Mutating a minibinder against a Gluconobacter N-acetyltransferase domain protein

An arginine on one of the target's strands sat at the binding site, close to a run of acidic residues in a loop of the binder. The target was an N-acetyltransferase domain-containing protein from Gluconobacter wancherniae, and the binder was a 91-residue helical minibinder. All structures and binding effects described here were computed, and experiments would be needed to confirm them.

Target sequence: MGKKKAPDYSITDIRLEDCLPIRQRVLGPTLTQDECRVPHDETACHLGGYLNSDLIACVSLFRLDADTVQLRKFAVLPEFQGHGLGSLIIQSTFERCREQGFSLMTLDARVTATRFYDKHGMTPVGDIFFKGTIKHIRMIKPL

Starting binder sequence: MSEMEELVERLTRLFEEMVRLYEEMKRRGRFSEEEKERFRRLYREFAEDLRELQGGSDEDAPEGGEEYEILRRAVERYRELKEMLKEIEAA

Folding the sequences together gives this model.
Amino acid sequence: MGKKKAPDYSITDIRLEDCLPIRQRVLGPTLTQDECRVPHDETACHLGGYLNSDLIACVSLFRLDADTVQLRKFAVLPEFQGHGLGSLIIQSTFERCREQGFSLMTLDARVTATRFYDKHGMTPVGDIFFKGTIKHIRMIKPL
Amino acid sequence: MSEMEELVERLTRLFEEMVRLYEEMKRRGRFSEEEKERFRRLYREFAEDLRELQGGSDEDAPEGGEEYEILRRAVERYRELKEMLKEIEAA
Repeated sequence: MGKKKAPDYSITDIRLEDCLPIRQRVLGPTLTQDECRVPHDETACHLGGYLNSDLIACVSLFRLDADTVQLRKFAVLPEFQGHGLGSLIIQSTFERCREQGFSLMTLDARVTATRFYDKHGMTPVGDIFFKGTIKHIRMIKPL
Repeated sequence: MSEMEELVERLTRLFEEMVRLYEEMKRRGRFSEEEKERFRRLYREFAEDLRELQGGSDEDAPEGGEEYEILRRAVERYRELKEMLKEIEAA
């Protein structure tokens, strides 16, 4: 009996060094990989998205305090976007953070991406602000 | 015109100029040091504008839209220019 073939996506812990090429390619193409580091990377939780055995996405989770975690550096390689991996990753981050005892997740989203986060239960708070020329808004989710 | 739109227009003009310069040098089969230096300067200008365009954002939402496609195309162009620069430097 044959099973339907589906993409073999998996989400697992990865090292900071594994994030850097993806951060560079997607978020900071003008930077070296070392320049793609951010404060507190060494103590953050890093998750990777795999298609079969290829690492194609990453995200990093930073403790802000005992109850609050910040999601940063969420990137999916361009050729793999639009196939549901981003939704799988964000859902996995919610579950991971609940298991670790966090009660609130926050992130800074591009205003044009708020629909994606809204459909995953995130709500905007505060005022629009700029990072460079791009409008952002903070979004939160009770966990 | 928004600041994002101004950056996109500048990136497009820089790309087109760099492609024209590269193709002209390729057709002649020679890369003078003056032409290489002009290409290097334009490349640095492109990189600076791209950096400003992306603004250190912490995410690239997996679902696209017009703004996503604009950013993605600018990144693709940067990679093309990087390959041209490698060839120019090796000549």

That arginine, Arg110, shared the site with the target's basic Arg72, Lys73 and Lys131 and its nonpolar Val26, Leu27, Phe74 and Phe116. The binder met them with the loop between its second and third helices, while those helices rested against target Pro29 and Thr30. The starting binder served as the first working design.

Variant 1. R51V replaced an arginine in the binder's second helix that only grazed target Thr30. The variant was predicted to bind the target worse, and no reliable complex emerged. So slight a contact explained little, although valine's branched side chain suits helices poorly and may have unsettled this one.

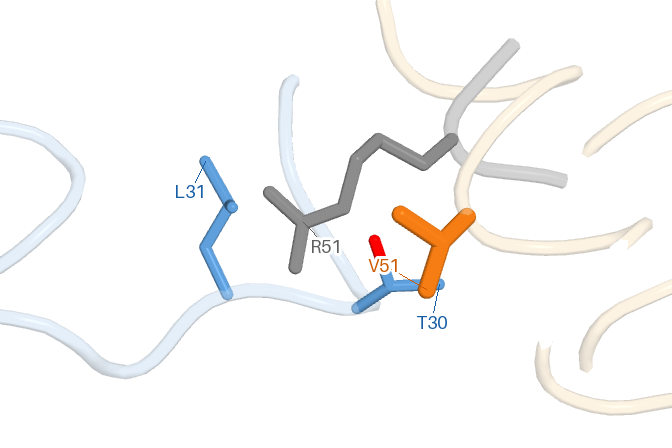
R51V beside target Thr30 and Leu31, with the old side chain in gray, the new one in orange and target residues in blue. Only one of the repeated predictions is pictured each time, with dashes for its possible hydrogen bonds; only those that persist from model to model count as bonds in the text.

Variant 2. R51K put lysine at the same position, at the edge of target Thr30. Once it was introduced, the binder was modelled as neither tighter nor weaker, so Arg51 stayed. Lysine brushed Thr30 just as lightly. Unlike valine, it preserved a long, positive, helix-friendly side chain, which probably explained the tolerance.

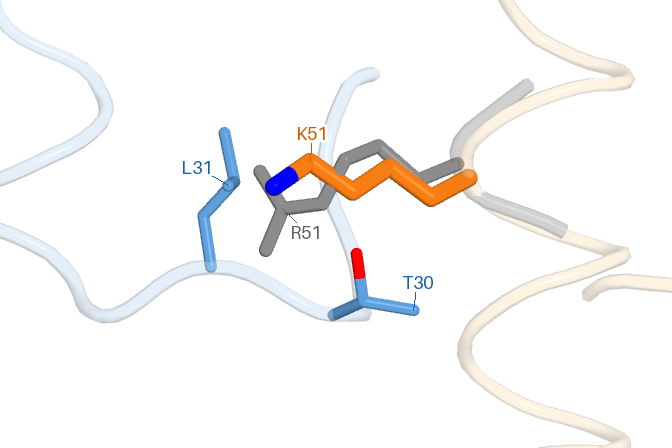
R51K beside target Thr30 and Leu31.

Variant 3. E59R reversed the charge of a loop glutamate that lay against target Ala109 and Tyr117 and hydrogen-bonded to Tyr117 and the Arg110 backbone. Binding was predicted to weaken, and the binder could not be placed with confidence. Arginine presumably could not accept the same hydrogen bonds, and it brought positive charge into an already basic site.

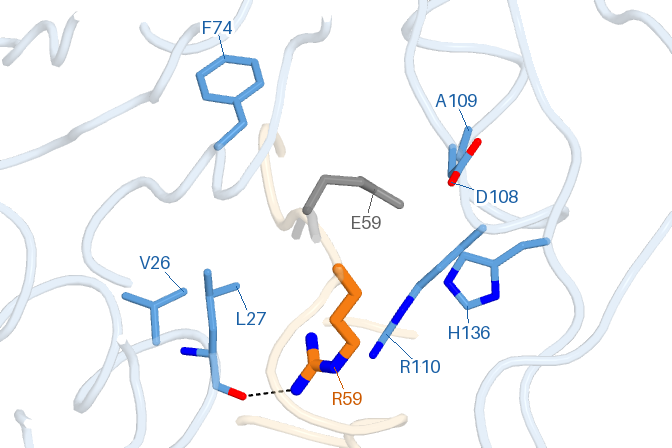
E59R among target residues including Phe74, Asp108, Ala109 and Arg110.

Variant 4. E3R+E67L changed two glutamates: Glu3 in the first helix touched target Thr133, and Glu67 in the third hydrogen-bonded to target Thr112. This variant was computed to bind worse and gave no dependable pose. Either lost contact, or the shift toward positive charge, could have been responsible, and this pair alone could not separate them.

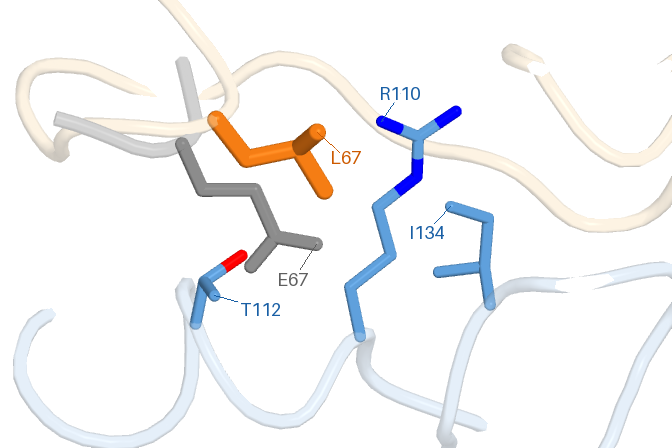
E67L near target Arg110, Thr112 and Ile134.

Variant 5. D58E lengthened a loop aspartate that formed salt bridges with target Arg72, Lys73 and Lys131, lay near Asp108, and made backbone hydrogen bonds with Lys73 and Phe74. With this mutation, the design became a weaker binder in the prediction. No convincing complex was found. Since the charge was unchanged, side-chain length seemed to matter here.

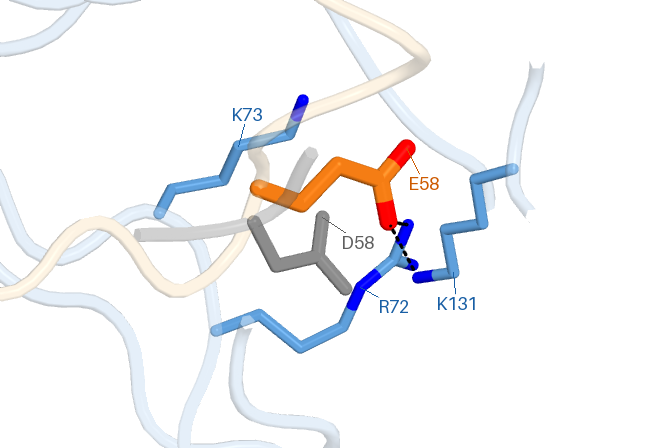
D58E with target Arg72, Lys73 and Lys131.

Variant 6. G56K added a long, positive side chain at a loop glycine that scarcely reached target Lys73 and Lys131. Modelled binding weakened, and the binder's placement became uncertain. Repulsion from those lysines was one plausible cause; another was the loss of a backbone shape that glycine adopts easily. The starting sequence remained the working design.

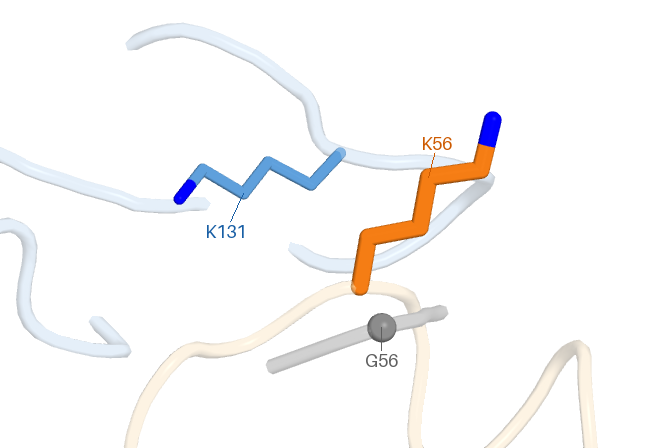
G56K near target Lys131.

Variant 7. D60H replaced a loop aspartate that touched target Val26, formed a salt bridge with Arg110 and shared a backbone hydrogen bond with Phe74. The variant was predicted to bind better and became the working design. His60 kept the Phe74 bond, hydrogen-bonded to the Val26 backbone and nestled against Val26, Leu27 and Arg110. A ring able both to pack and to hydrogen-bond apparently suited this partly nonpolar spot well enough to outweigh the lost salt bridge.

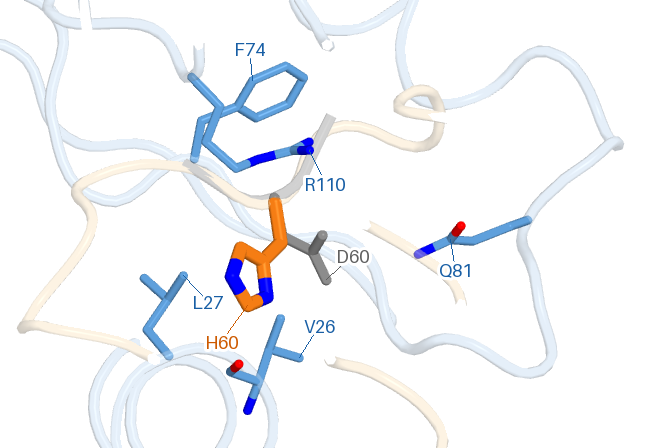
D60H among target Val26, Leu27, Phe74, Gln81 and Arg110.

Variant 8. E59H+H60D moved the histidine one position earlier and restored Asp60. Glu59 had been contacting target Phe74, Ala109 and Tyr117 and now also had a salt bridge to Arg110, while His60 lay against Val26, Leu27 and Arg110. With both mutations, the binder was computed to be far weaker, and it had no credible pose. Undoing D60H probably explained part of the loss, and removing the Glu59 carboxylate likely added to it.

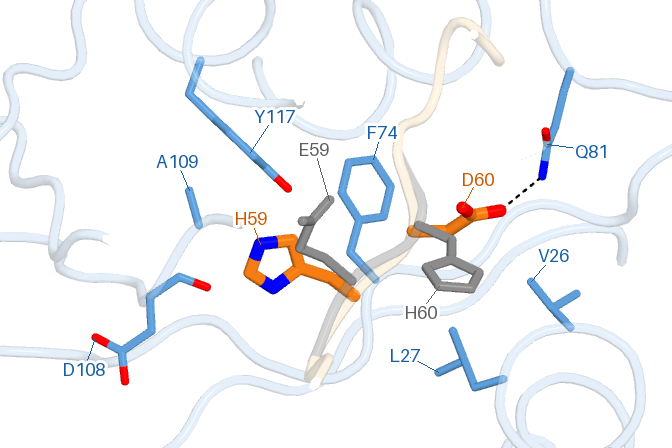
E59H+H60D with target residues including Val26, Leu27, Phe74 and Tyr117.

Variant 9. Q54M+G65S altered a second-helix glutamine that touched target Pro29 and a loop glycine with no persistent target contact. Predicted binding improved, and both mutations were carried forward. Met54 lay against target Leu27 as well as Pro29, and its backbone hydrogen-bonded to Arg110, whereas Ser65 found no steady partner. Binder Met4, Leu7 and Ala47 lost their contacts with target Ile134, Thr133 and Thr30. Methionine's nonpolar packing was a plausible explanation, but neither mutation was tested alone.

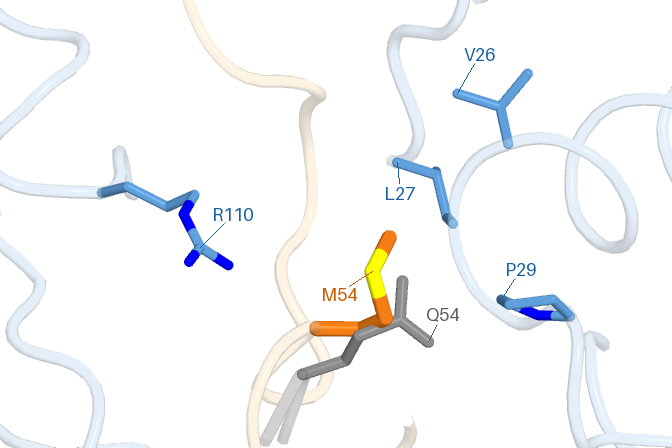
Q54M beside target Val26, Leu27, Pro29 and Arg110.

Variant 10. Y68D exchanged a third-helix tyrosine resting on target Gln81 for aspartate. The variant was predicted to bind about as well, and Tyr68 was retained. Asp68 formed a salt bridge with target Arg110, while binder Leu7 and Glu59 regained contact with target Thr133 and Phe74. These gains may simply have offset the lost aromatic packing.

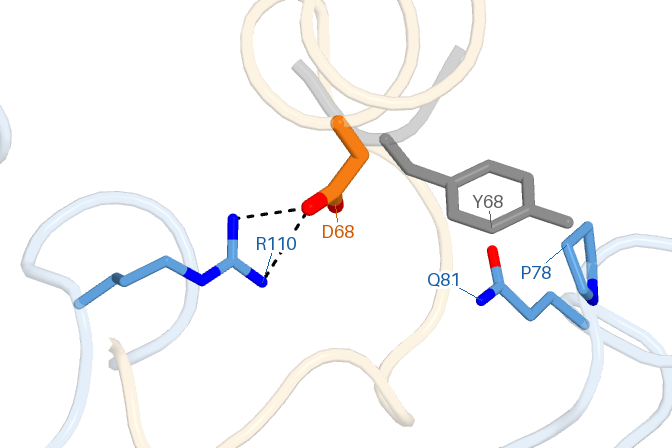
Y68D near target Pro78, Gln81 and Arg110.

Variant 11. D58E+E67S lengthened the aspartate held by target Arg72, Lys73 and Lys131 and shortened the glutamate bonded to target Thr112. Once the pair was introduced, the modelled binder became much weaker. Glu58 kept its backbone bonds but lost the salt bridge to Lys73, and Ser67 touched Thr112 without hydrogen-bonding. Binder Ser57 also lost its bond to target His136, and Glu59 its contact with target Ala109. The longer acid may have displaced the loop, consistent with variant 5, though E67S could have contributed.

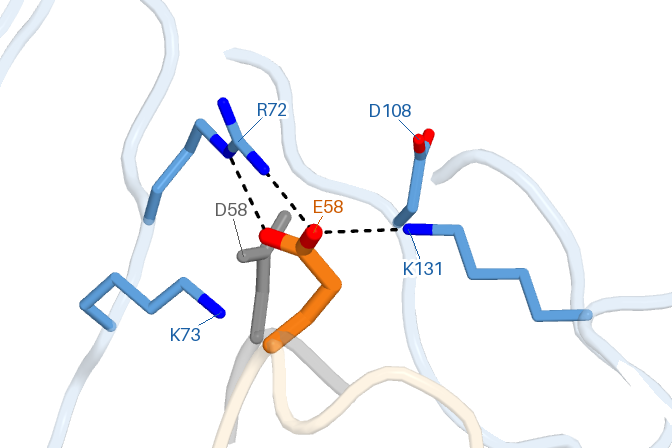
D58E with target Arg72, Lys73, Asp108 and Lys131.

Variant 12. D58P put proline in place of the same aspartate, which bonded to the target through both side chain and backbone. Computed binding weakened sharply, and no trustworthy complex resulted. Proline has neither a carboxylate nor a backbone NH, so it likely disrupted both the salt bridges and the pairing with target Lys73 and Phe74.

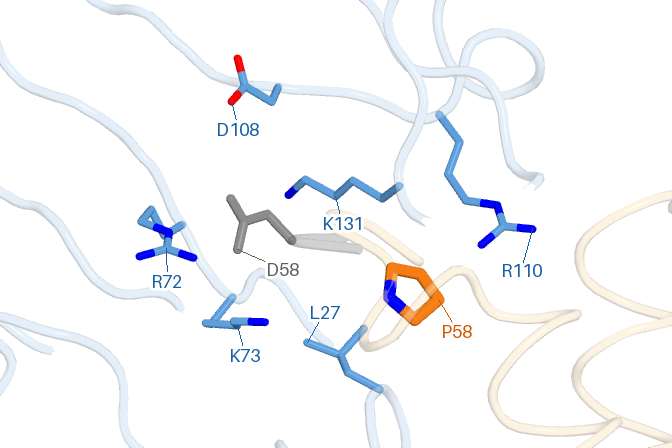
D58P laid onto the earlier design's pose, near target residues including Arg72, Lys73 and Lys131.

Variant 13. E63D shortened a loop glutamate that, in the working design, lay against target Gln81 and Gly82 and hydrogen-bonded to the Gly82 backbone. The variant was predicted to bind better and was adopted. Asp63 instead formed a salt bridge with target Arg110 and touched Ala113. The backbone of binder Ala61 also gained a bond to Arg110, while binder Pro62 left target Phe116. The shorter acid seemed to let the loop settle differently around the arginine.

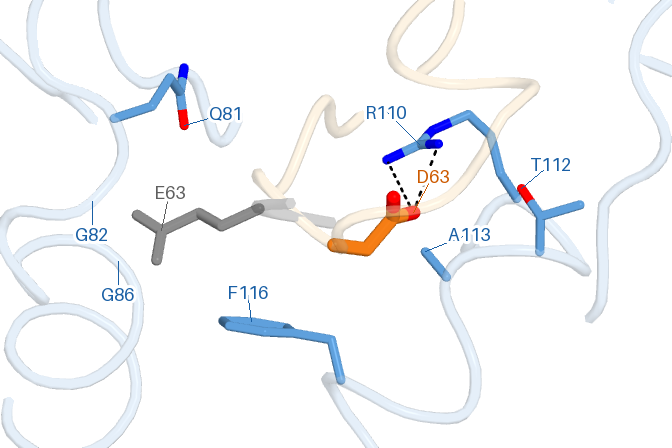
E63D among target residues including Gln81, Gly82, Arg110 and Ala113.

Variant 14. E67L, this time alone, replaced the third-helix glutamate that touched and hydrogen-bonded to target Thr112. The binder came out neither tighter nor weaker in the prediction, so Glu67 stayed. Leu67 only skimmed target Thr112 and Ile134, but binder Asp63 and Ser65 picked up contacts with Thr112, perhaps compensating. This cast suspicion on E3R in variant 4, although the working design had changed since then.

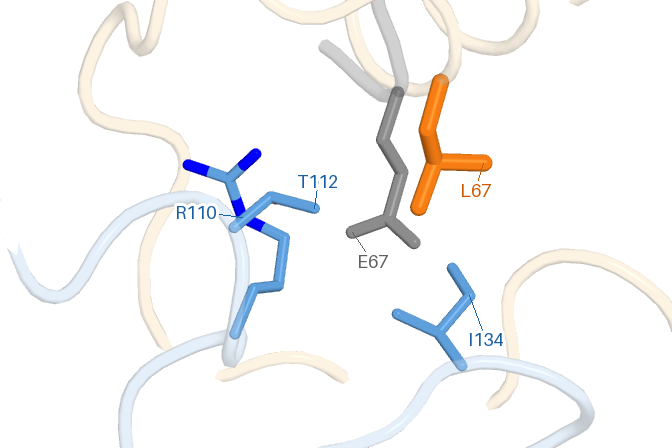
E67L beside target Arg110, Thr112 and Ile134.

Variant 15. G56A+E59R added a methyl group at the glycine bordering target Lys73 and Lys131 and reversed the charge of the glutamate bonded to target Arg110 and Tyr117. Predicted binding fell steeply, with no reliable placement of the binder. E59R had already been unfavorable alone and probably again broke the glutamate's polar contacts. The share due to G56A remained unknown.

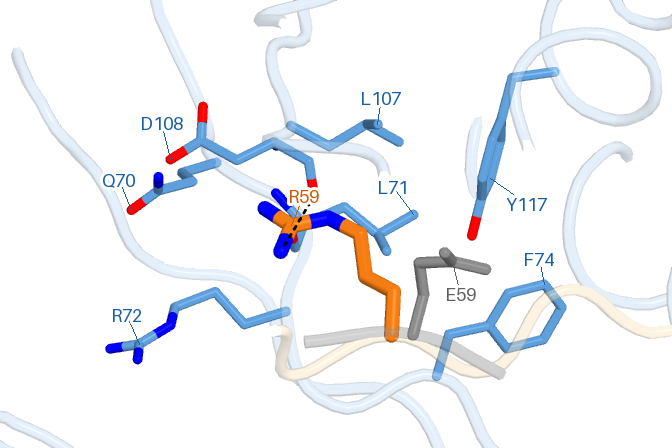
E59R among target residues including Arg72, Phe74, Asp108 and Tyr117.

Variant 16. P62F+G64N changed a loop proline touching target Gln81 and a nearby glycine with no lasting target contact. The variant was computed to bind better, and both mutations were kept. Phe62 lay against target Gly82 and Phe116, while Asn64 had no regular partner. Binder His60 gained a backbone hydrogen bond with target Val76, though some helix contacts lapsed, including that of Met54 with target Leu27. Aromatic packing or a change in loop shape could have helped, and the two mutations were not separated.

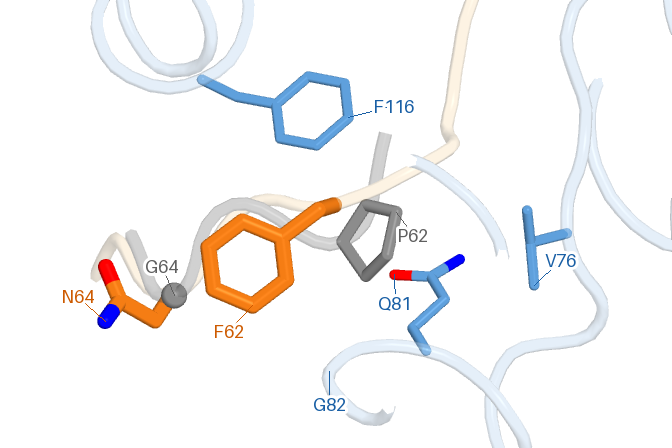
P62F+G64N near target Val76, Gln81, Gly82 and Phe116.

Variant 16 was the best design overall. It carried Q54M+D60H+P62F+E63D+G64N+G65S, had a confidently modelled interface, and was predicted to bind far better than the starting design.

Final binder sequence: MSEMEELVERLTRLFEEMVRLYEEMKRRGRFSEEEKERFRRLYREFAEDLRELMGGSDEHAFDNSEEYEILRRAVERYRELKEMLKEIEAA

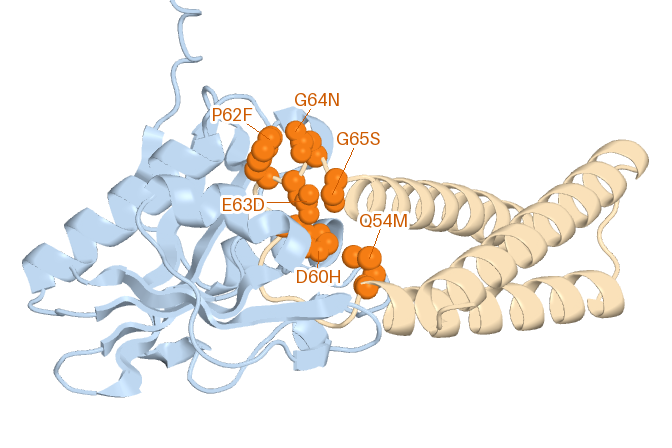
The whole final complex, with the target in pale blue, the binder in pale orange and side chains that differ from the start as orange spheres.

The predictions favored a binder whose loop, from Ser57 to Asp63, combined precisely placed acids with rings and backbone hydrogen bonds. Position 58 called for a short aspartate beside target Arg72 and Lys73, and position 59 for a glutamate reaching Arg110 and Tyr117. Histidine was preferred to aspartate at 60, against target Val26 and Leu27, and aspartate to glutamate at 63, beside Arg110. Methionine at 54 and phenylalanine at 62, the latter against target Phe116, were favored too, though each only as part of a pair. Outside the loop, binder Ala47, Leu50, Val75 and Tyr78 supplied packing around target Pro29 and Thr30, while positions 67 and 68 tolerated leucine and aspartate, respectively.

The predictions argued against positive side chains at 56 or 59, a longer acid or proline at 58, and valine at helical position 51. Nor did they reward every salt bridge to target Arg110: adding one at 68 left computed binding about the same, and trading one for packing at 60 improved it. They favored acids of the length that fitted each basic spot, with close packing on the nonpolar surface alongside.